The target was a DUF1398 domain-containing protein from Bacteroidota.

Target sequence: MFTIQHMKAAHAKVKSGADFPAYVKEIKQLGLIHYDFMVKDGRTVYHGVNGYEVSSAPIYPEQAISGKASSAALKQIIAEHQQGKSDFLAFCRLVAEAGVEKWVVNTEAMVCSYYDLSGNSMVAEPIPGNVC

Starting minibinder sequence: MSELKRAGFEYIRNLKRRLREVGGREVLQEMYDLFKRYIKDPIILDYMVREFEEVLRRIEEVGEDDEEEEEELLEDLDIALSEAYNLLYNVYF

Nothing was measured in the laboratory, and every structure and outcome described here was computed.

The first trial made four changes to the starting binder, which served as the reference: lysine 5 to glutamate, alanine 80 to leucine, asparagine 86 to histidine and leucine 87 to methionine. For this variant, predicted affinity rose. In helix 1, Glu5 formed a salt bridge with the target's Lys15, which a lysine could not do. In helix 4, His86 kept hydrogen bonds to target His11 and Val14 and added packing against His11 and Ala12. Met87 retained the leucine's contact with target Ile59 but not Phe88, and position 80 stayed out of contact. The binder's Glu83 also left target His11 to pair with Lys8. No one change could be credited, and all four entered the new reference.

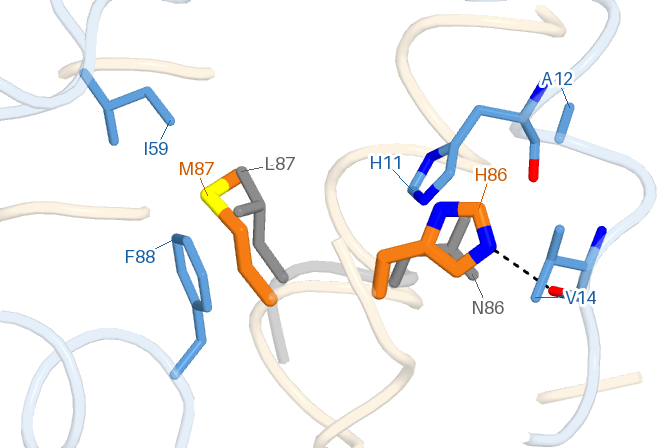
Asparagine 86 to histidine and leucine 87 to methionine near target His11, Ala12, Val14, Ile59 and Phe88, with old side chains gray, new ones orange and target residues blue. Only one of the repeated predictions is pictured each time, with dashes for its possible hydrogen bonds; the text goes by what most predictions agree on, which may be fewer bonds.

The second trial changed arginine 50 to leucine, in helix 3. The model suggested that this rendered the binder far less potent at binding. The arginine had only grazed the target's Pro58 and Ile59, and leucine made no lasting contact. So small a loss hardly explained the result, though a long, charged side chain may have suited this edge of the interface. The reference stood.

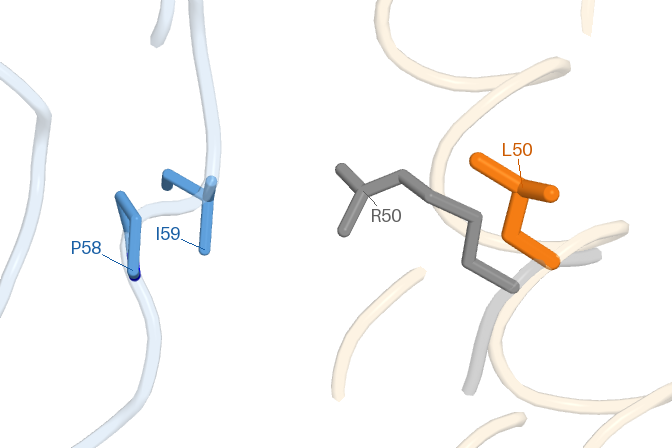
Arginine 50 to leucine beside target Pro58 and Ile59.

The third trial combined isoleucine 43 to tyrosine, aspartate 76 to tyrosine, methionine 87 to lysine and tyrosine 92 to phenylalanine. Together they sharply lowered predicted affinity, and the model could no longer place the binder reliably. In the reference, Ile43 had rested on target Tyr60 and Leu89, Asp76 on Gln5, Met87 on Ile59, and Tyr92 on Ser16, Gly17 and Val131. A charge against nonpolar Ile59 or crowding by the new rings could have been responsible. The changes were discarded.

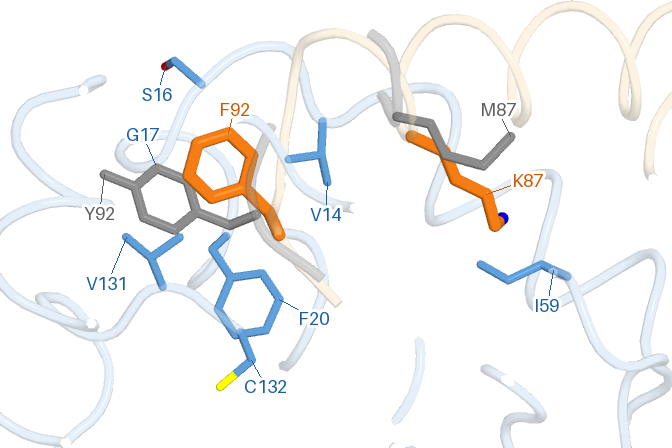
Tyrosine 92 to phenylalanine and methionine 87 to lysine, with target residues including Ser16, Gly17, Ile59 and Val131.

In the fourth trial, the binder bearing glutamate 51 to phenylalanine and glutamate 83 to lysine was predicted to hold the target far less well than the reference, with no dependable binding position. Glu51 had merely brushed target Ala57, but Glu83 had formed a salt bridge with Lys8. Reversing that charge probably turned attraction into repulsion. Neither change was kept.

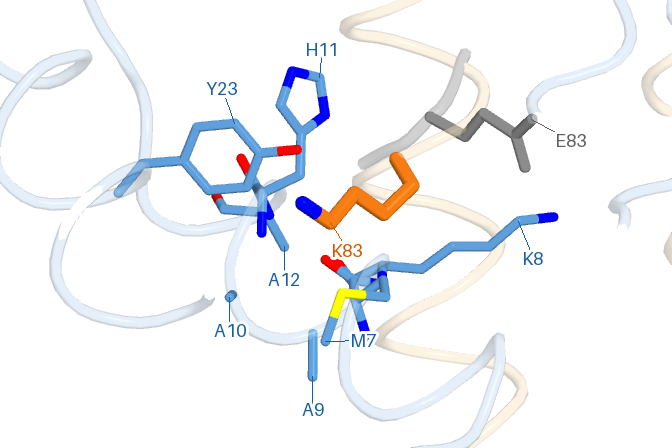
Glutamate 83 to lysine, laid onto the earlier design's pose, near target Lys8, His11 and Ala12.

The fifth trial changed isoleucine 44 to glutamine and tyrosine 85 to phenylalanine. Computed affinity fell steeply, and the arrangement of the complex became uncertain. Ile44, in helix 3, had packed against the target's Leu89, a poor partner for a polar amide. Tyr85 had scarcely reached target Lys15, so the contacts said little about losing its hydroxyl. The reference remained.

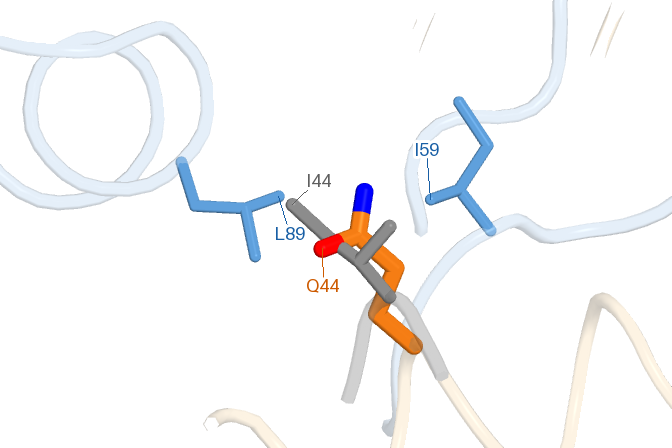
Isoleucine 44 to glutamine, laid onto the earlier design's pose, near target Ile59 and Leu89.

The sixth trial introduced tyrosine 47 to phenylalanine, histidine 86 to phenylalanine, asparagine 90 to glutamine and phenylalanine 93 to glutamate. These were expected to make the binder much less potent, and no credible complex emerged. Tyr47 had lain against target Pro58 and Ile59, while Asn90 had no stable partner. Phenylalanine could not reproduce the side-chain hydrogen bonding of His86, and glutamate put a charge where the terminal Phe93 ring had met target His11 and Phe88. Either might have been costly, and the set was dropped.

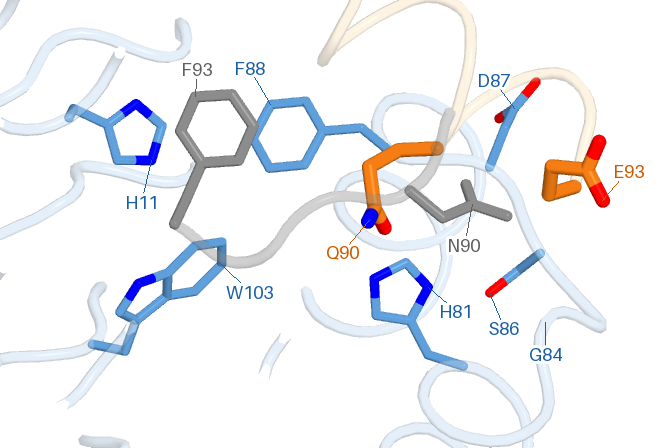
Phenylalanine 93 to glutamate and asparagine 90 to glutamine, laid onto the earlier design's pose, near target His11, His81, Asp87 and Phe88.

The seventh trial paired methionine 87 to glutamine with asparagine 90 to serine. This greatly lowered modelled affinity and left the binder's placement unresolved, so the reference stood. Glutamine is about as long as methionine but polar, and presumably made a poorer cover for the target's Ile59. Asn90 had lacked a steady contact, although its replacement could not be excluded as a cause.

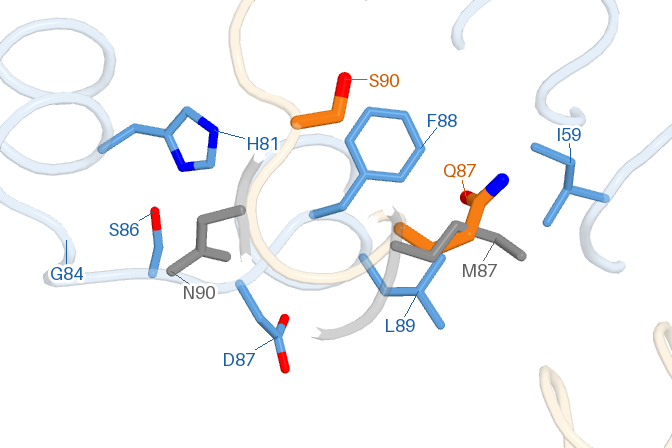
Asparagine 90 to serine and methionine 87 to glutamine, laid onto the earlier design's pose, near target Ile59, His81 and Phe88.

In the eighth trial, the binder with isoleucine 43 to methionine and tyrosine 47 to isoleucine was predicted to bind far worse than the reference, again without a reliable position. The original helix 3 residues had covered target Tyr60 and Leu89, and Pro58 and Ile59, respectively. Both replacements were hydrophobic, which suggested that this surface needed particular shapes as well as nonpolar character. Neither was retained.

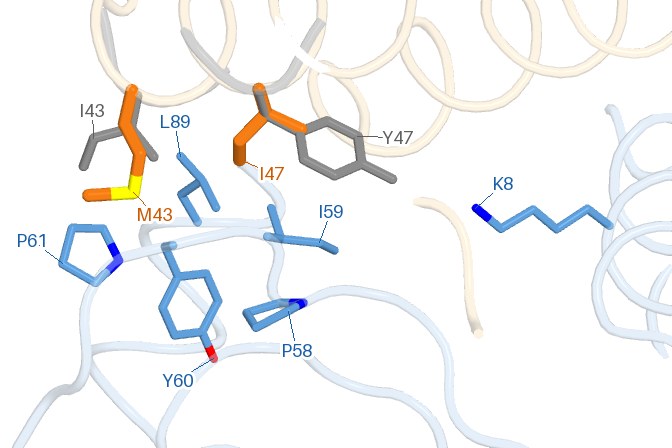
Isoleucine 43 to methionine and tyrosine 47 to isoleucine, laid onto the earlier design's pose, near target Pro58, Ile59, Tyr60 and Leu89.

The ninth trial changed isoleucine 44 to leucine and valine 91 to proline. Predicted affinity rose relative to the reference. Leu44 touched the target's Leu89 more lightly than isoleucine had, and the binder's His86 lost its hydrogen bond to His11. In the C-terminal loop, however, Pro91 packed against target His81, where valine had found no steady partner. Proline restricts the backbone and may have held the loop in a useful shape, although its effect was not isolated. Both changes were carried forward.

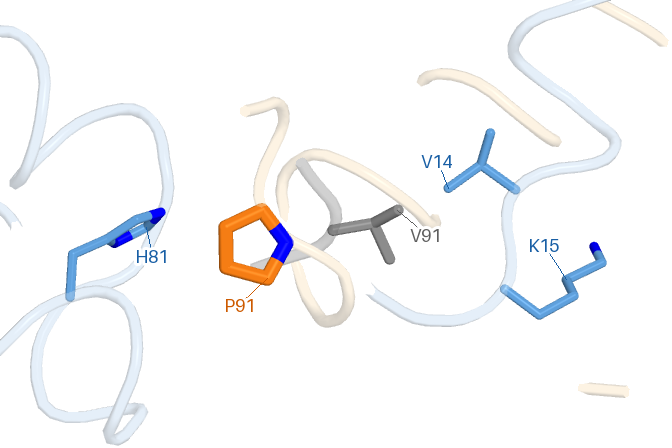
Valine 91 to proline near target Val14, Lys15 and His81.

The tenth trial combined arginine 13 to glutamate with valine 49 to leucine. The calculation suggested a far less potent binder. Glu13, in helix 1, gained a salt bridge with the target's Lys15, while position 49 remained out of contact. Other polar contacts appeared, but the binder's Asp76 and Met87 stopped packing against target Gln5 and Ile59. The new charge pairing evidently did not compensate for what may have been a shift in the binder's seating. The reference was unchanged.

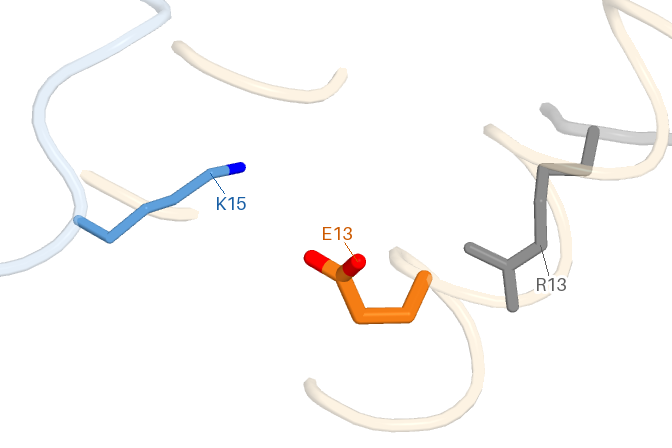
Arginine 13 to glutamate near target Lys15, with the old binder laid onto the new pose.

The eleventh trial changed aspartate 78 to asparagine, in helix 4. This raised predicted affinity, although neither side chain made steady contact with the target. Elsewhere, the binder's Tyr47 gained a hydrogen bond to target Lys8, and His86 traded packing on His11 for packing on Lys15 and a hydrogen bond to the Ala12 backbone. Pro91 stopped packing on target His81. Removing a charge from this acidic helix may have adjusted its fit indirectly. The variant became the reference.

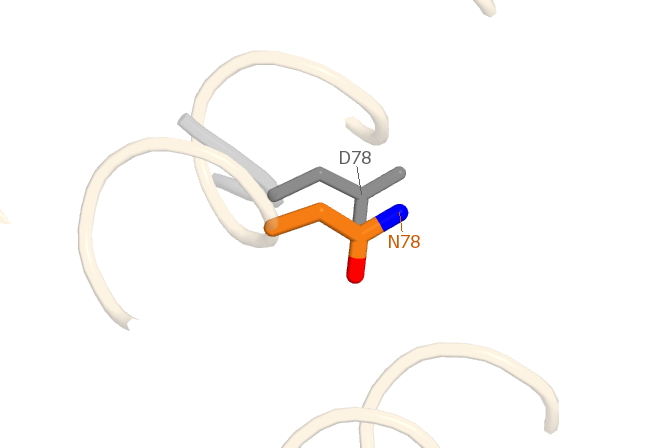
Aspartate 78 to asparagine, with no target residue close enough to be drawn.

In the twelfth trial, the binder carrying arginine 50 to methionine and phenylalanine 93 to tyrosine was predicted to attach much less well than the reference. Tyr93 kept the contacts with target His11 and Phe88 and added Trp103 and a backbone hydrogen bond to Tyr35. Arg50, however, had by now been donating a hydrogen bond to the target's Ile59 backbone, which the methionine side chain could not do. Given the earlier leucine result, losing arginine was the likelier cause. Both changes were set aside.

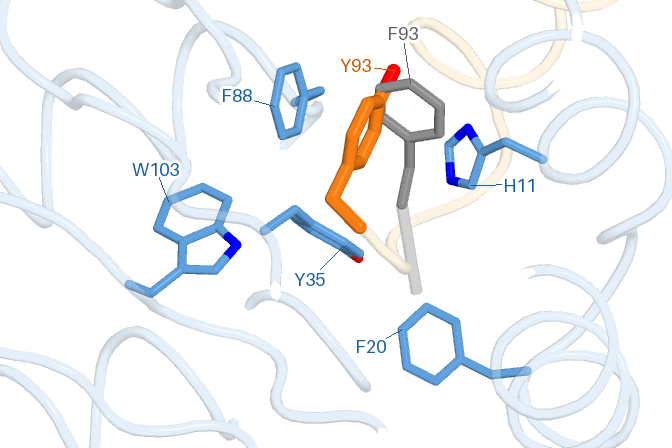
Phenylalanine 93 to tyrosine among target His11, Phe20, Tyr35, Phe88 and Trp103.

The thirteenth trial made the changes glutamate 5 to tyrosine, leucine 44 to phenylalanine, methionine 87 to valine and phenylalanine 93 to methionine. Modelled affinity fell a long way. Tyr5 hydrogen-bonded to target Lys15, and Phe44 only skimmed Ile59. Val87 packed on target Leu89, giving up methionine's contacts with Ile59 and Phe88, while Met93 kept Phe88 but lost His11. Short, branched valine probably could not fill the space that leucine and methionine had occupied, though the blame could not be divided. None was kept.

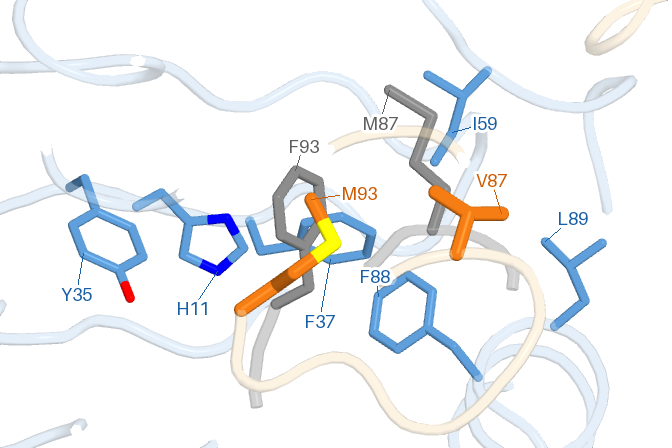
Phenylalanine 93 to methionine and methionine 87 to valine near target His11, Ile59, Phe88 and Leu89, with the old binder laid onto the new pose.

The fourteenth trial changed isoleucine 12 to phenylalanine, in helix 1. This was predicted to make the binder less potent, and the reference stood. Neither residue engaged the target, but the binder's His86 moved from target Lys15 toward His11, and Pro91 returned to His81. The larger ring may have disturbed packing between the binder's own helices.

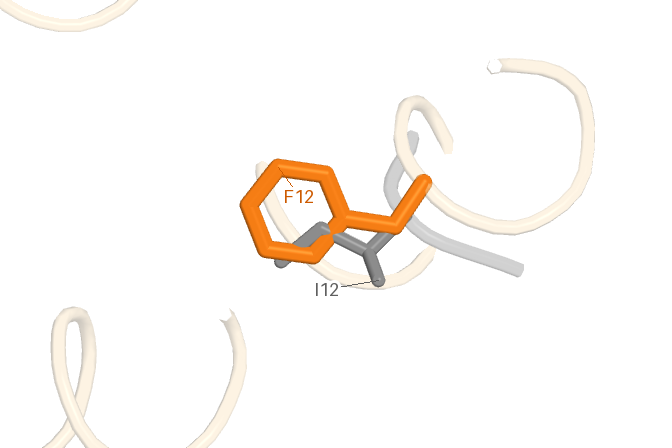
Isoleucine 12 to phenylalanine, with no target residue near enough to be shown.

The fifteenth trial paired glutamate 69 to alanine with serine 82 to alanine, both in helix 4. These lowered computed affinity and were discarded. Position 69 lay out of contact, while Ala82 packed against the target's Ala12, which serine had only just reached. The binder's His86, however, lost its hold on the Ala12 backbone and Lys15, so the local gain may have come at a neighbor's expense.

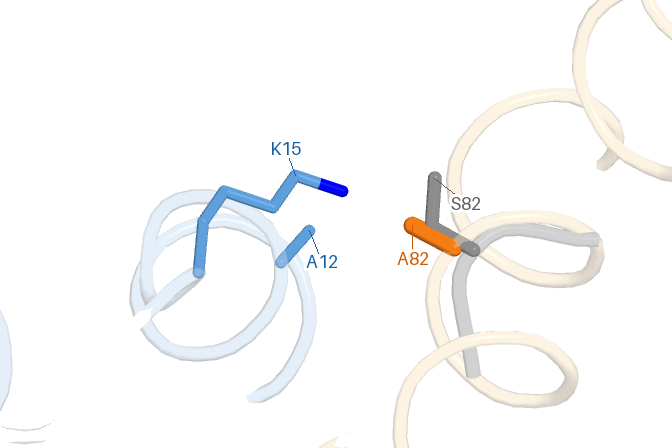
Serine 82 to alanine beside target Ala12 and Lys15.

In the sixteenth trial, the binder with tyrosine 47 to leucine and aspartate 76 to threonine was expected to bind far more weakly than the reference, and could not be positioned with confidence. Tyr47 had both packed on target Ile59 and hydrogen-bonded to Lys8, and leucine offered no hydroxyl. Asp76 had hydrogen-bonded to target Gln5, which the shorter threonine may have struggled to reach. The reference remained.

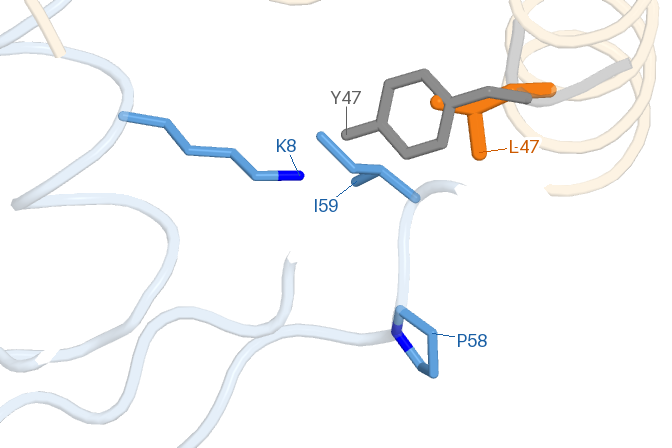
Tyrosine 47 to leucine near target Lys8, Pro58 and Ile59.

The seventeenth trial combined glutamate 51 to alanine, aspartate 76 to glutamate, leucine 88 to proline and phenylalanine 93 to leucine. Predicted affinity dropped sharply, with no trustworthy complex. Glu51 and Leu88 had been marginal contacts, with target Ala57 and Asp87, but proline could have distorted the end of helix 4. The other changes lengthened the side chain facing target Gln5 and removed the ring against His11 and Phe88. All four were dropped.

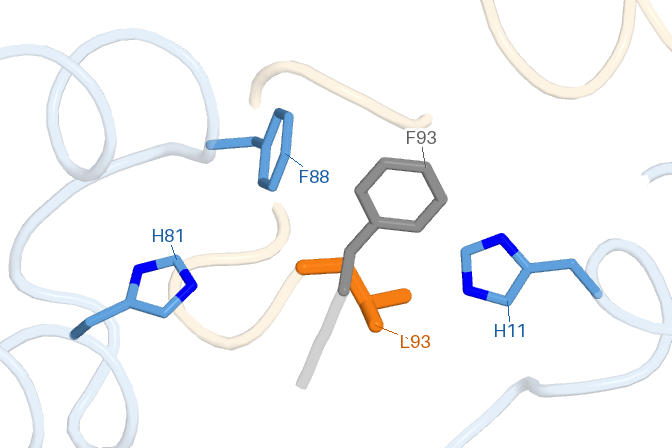
Phenylalanine 93 to leucine, laid onto the earlier design's pose, near target His11, His81 and Phe88.

The eighteenth trial changed lysine 16 to arginine, in helix 1. The model indicated a less potent binder, although the charge was preserved and neither residue held a target contact. The binder's Tyr47 lost its hydrogen bond to target Lys8, and His86 shifted from Ala12 and Lys15 toward His11. How the change caused this was unclear, and it was not kept.

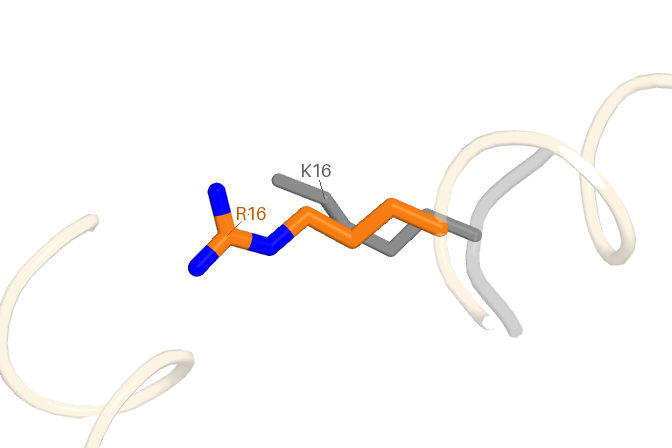
Lysine 16 to arginine, with no target residue within drawing distance.

The nineteenth trial changed glutamate 83 to glutamine. This lowered predicted affinity greatly, and the reference stood. The salt bridge with the target's Lys8 dwindled to a glancing contact, and the binder's Tyr47 and Arg50 lost their hydrogen bonds to Lys8 and Ile59. Because glutamine has nearly the shape of glutamate, the negative charge appeared to be what mattered, in agreement with the earlier lysine variant.

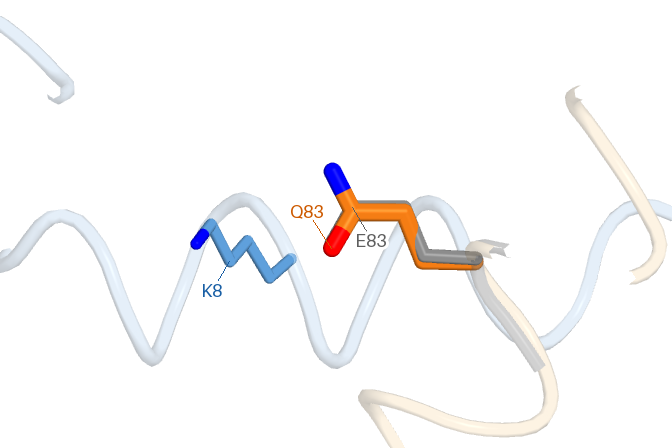
Glutamate 83 to glutamine beside target Lys8.

The best design overall came from the eleventh trial. It carried Glu5, Leu44, Asn78, Leu80, His86, Met87 and Pro91, and was predicted to bind far better than the starting design, with a confidently modelled interface.

Final sequence: MSELERAGFEYIRNLKRRLREVGGREVLQEMYDLFKRYIKDPILLDYMVREFEEVLRRIEEVGEDDEEEEEELLEDLNILLSEAYHMLYNPYF

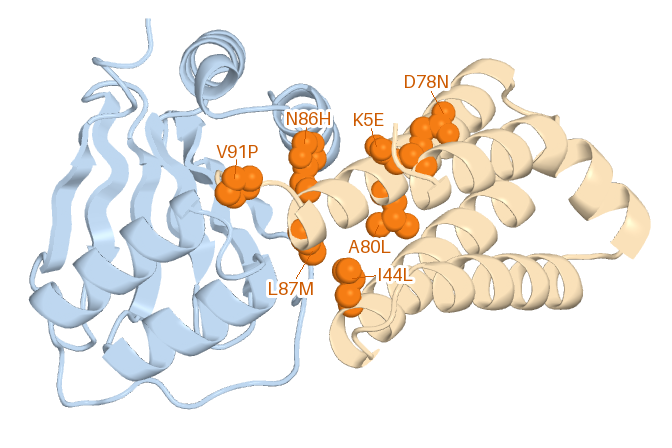
The whole final complex, with the target pale blue, the binder pale orange and side chains that differ from the start as orange spheres.

The predictions favored a binder that covered the target's Ile59, Tyr60, Phe88 and Leu89 with well-fitted hydrophobic side chains: isoleucine at binder position 43, tyrosine at 47, methionine at 87 and phenylalanine at 93. Around these, they favored Glu83 paired with target Lys8, Arg50 reaching the Ile59 backbone, Asp76 bonded to Gln5, and His86 beside Ala12 and Lys15. The binder's Ile79 packed on target Lys8 and Ala9, and its terminal loop, with Asn90, Pro91 and Tyr92, met Val14, Gly17, His81 and Gln82. The evidence was clearest for a negative charge at position 83 and arginine at 50, since the other interface positions were changed only in combination, if at all.

The predictions disfavored neutralizing or reversing Glu83, making position 50 hydrophobic, putting polar or short residues at 87, and replacing the ring at 47 with an aliphatic chain. A new contact was no assurance of better predicted binding when established ones were lost, and even residues away from the target could shift the modelled fit in either direction.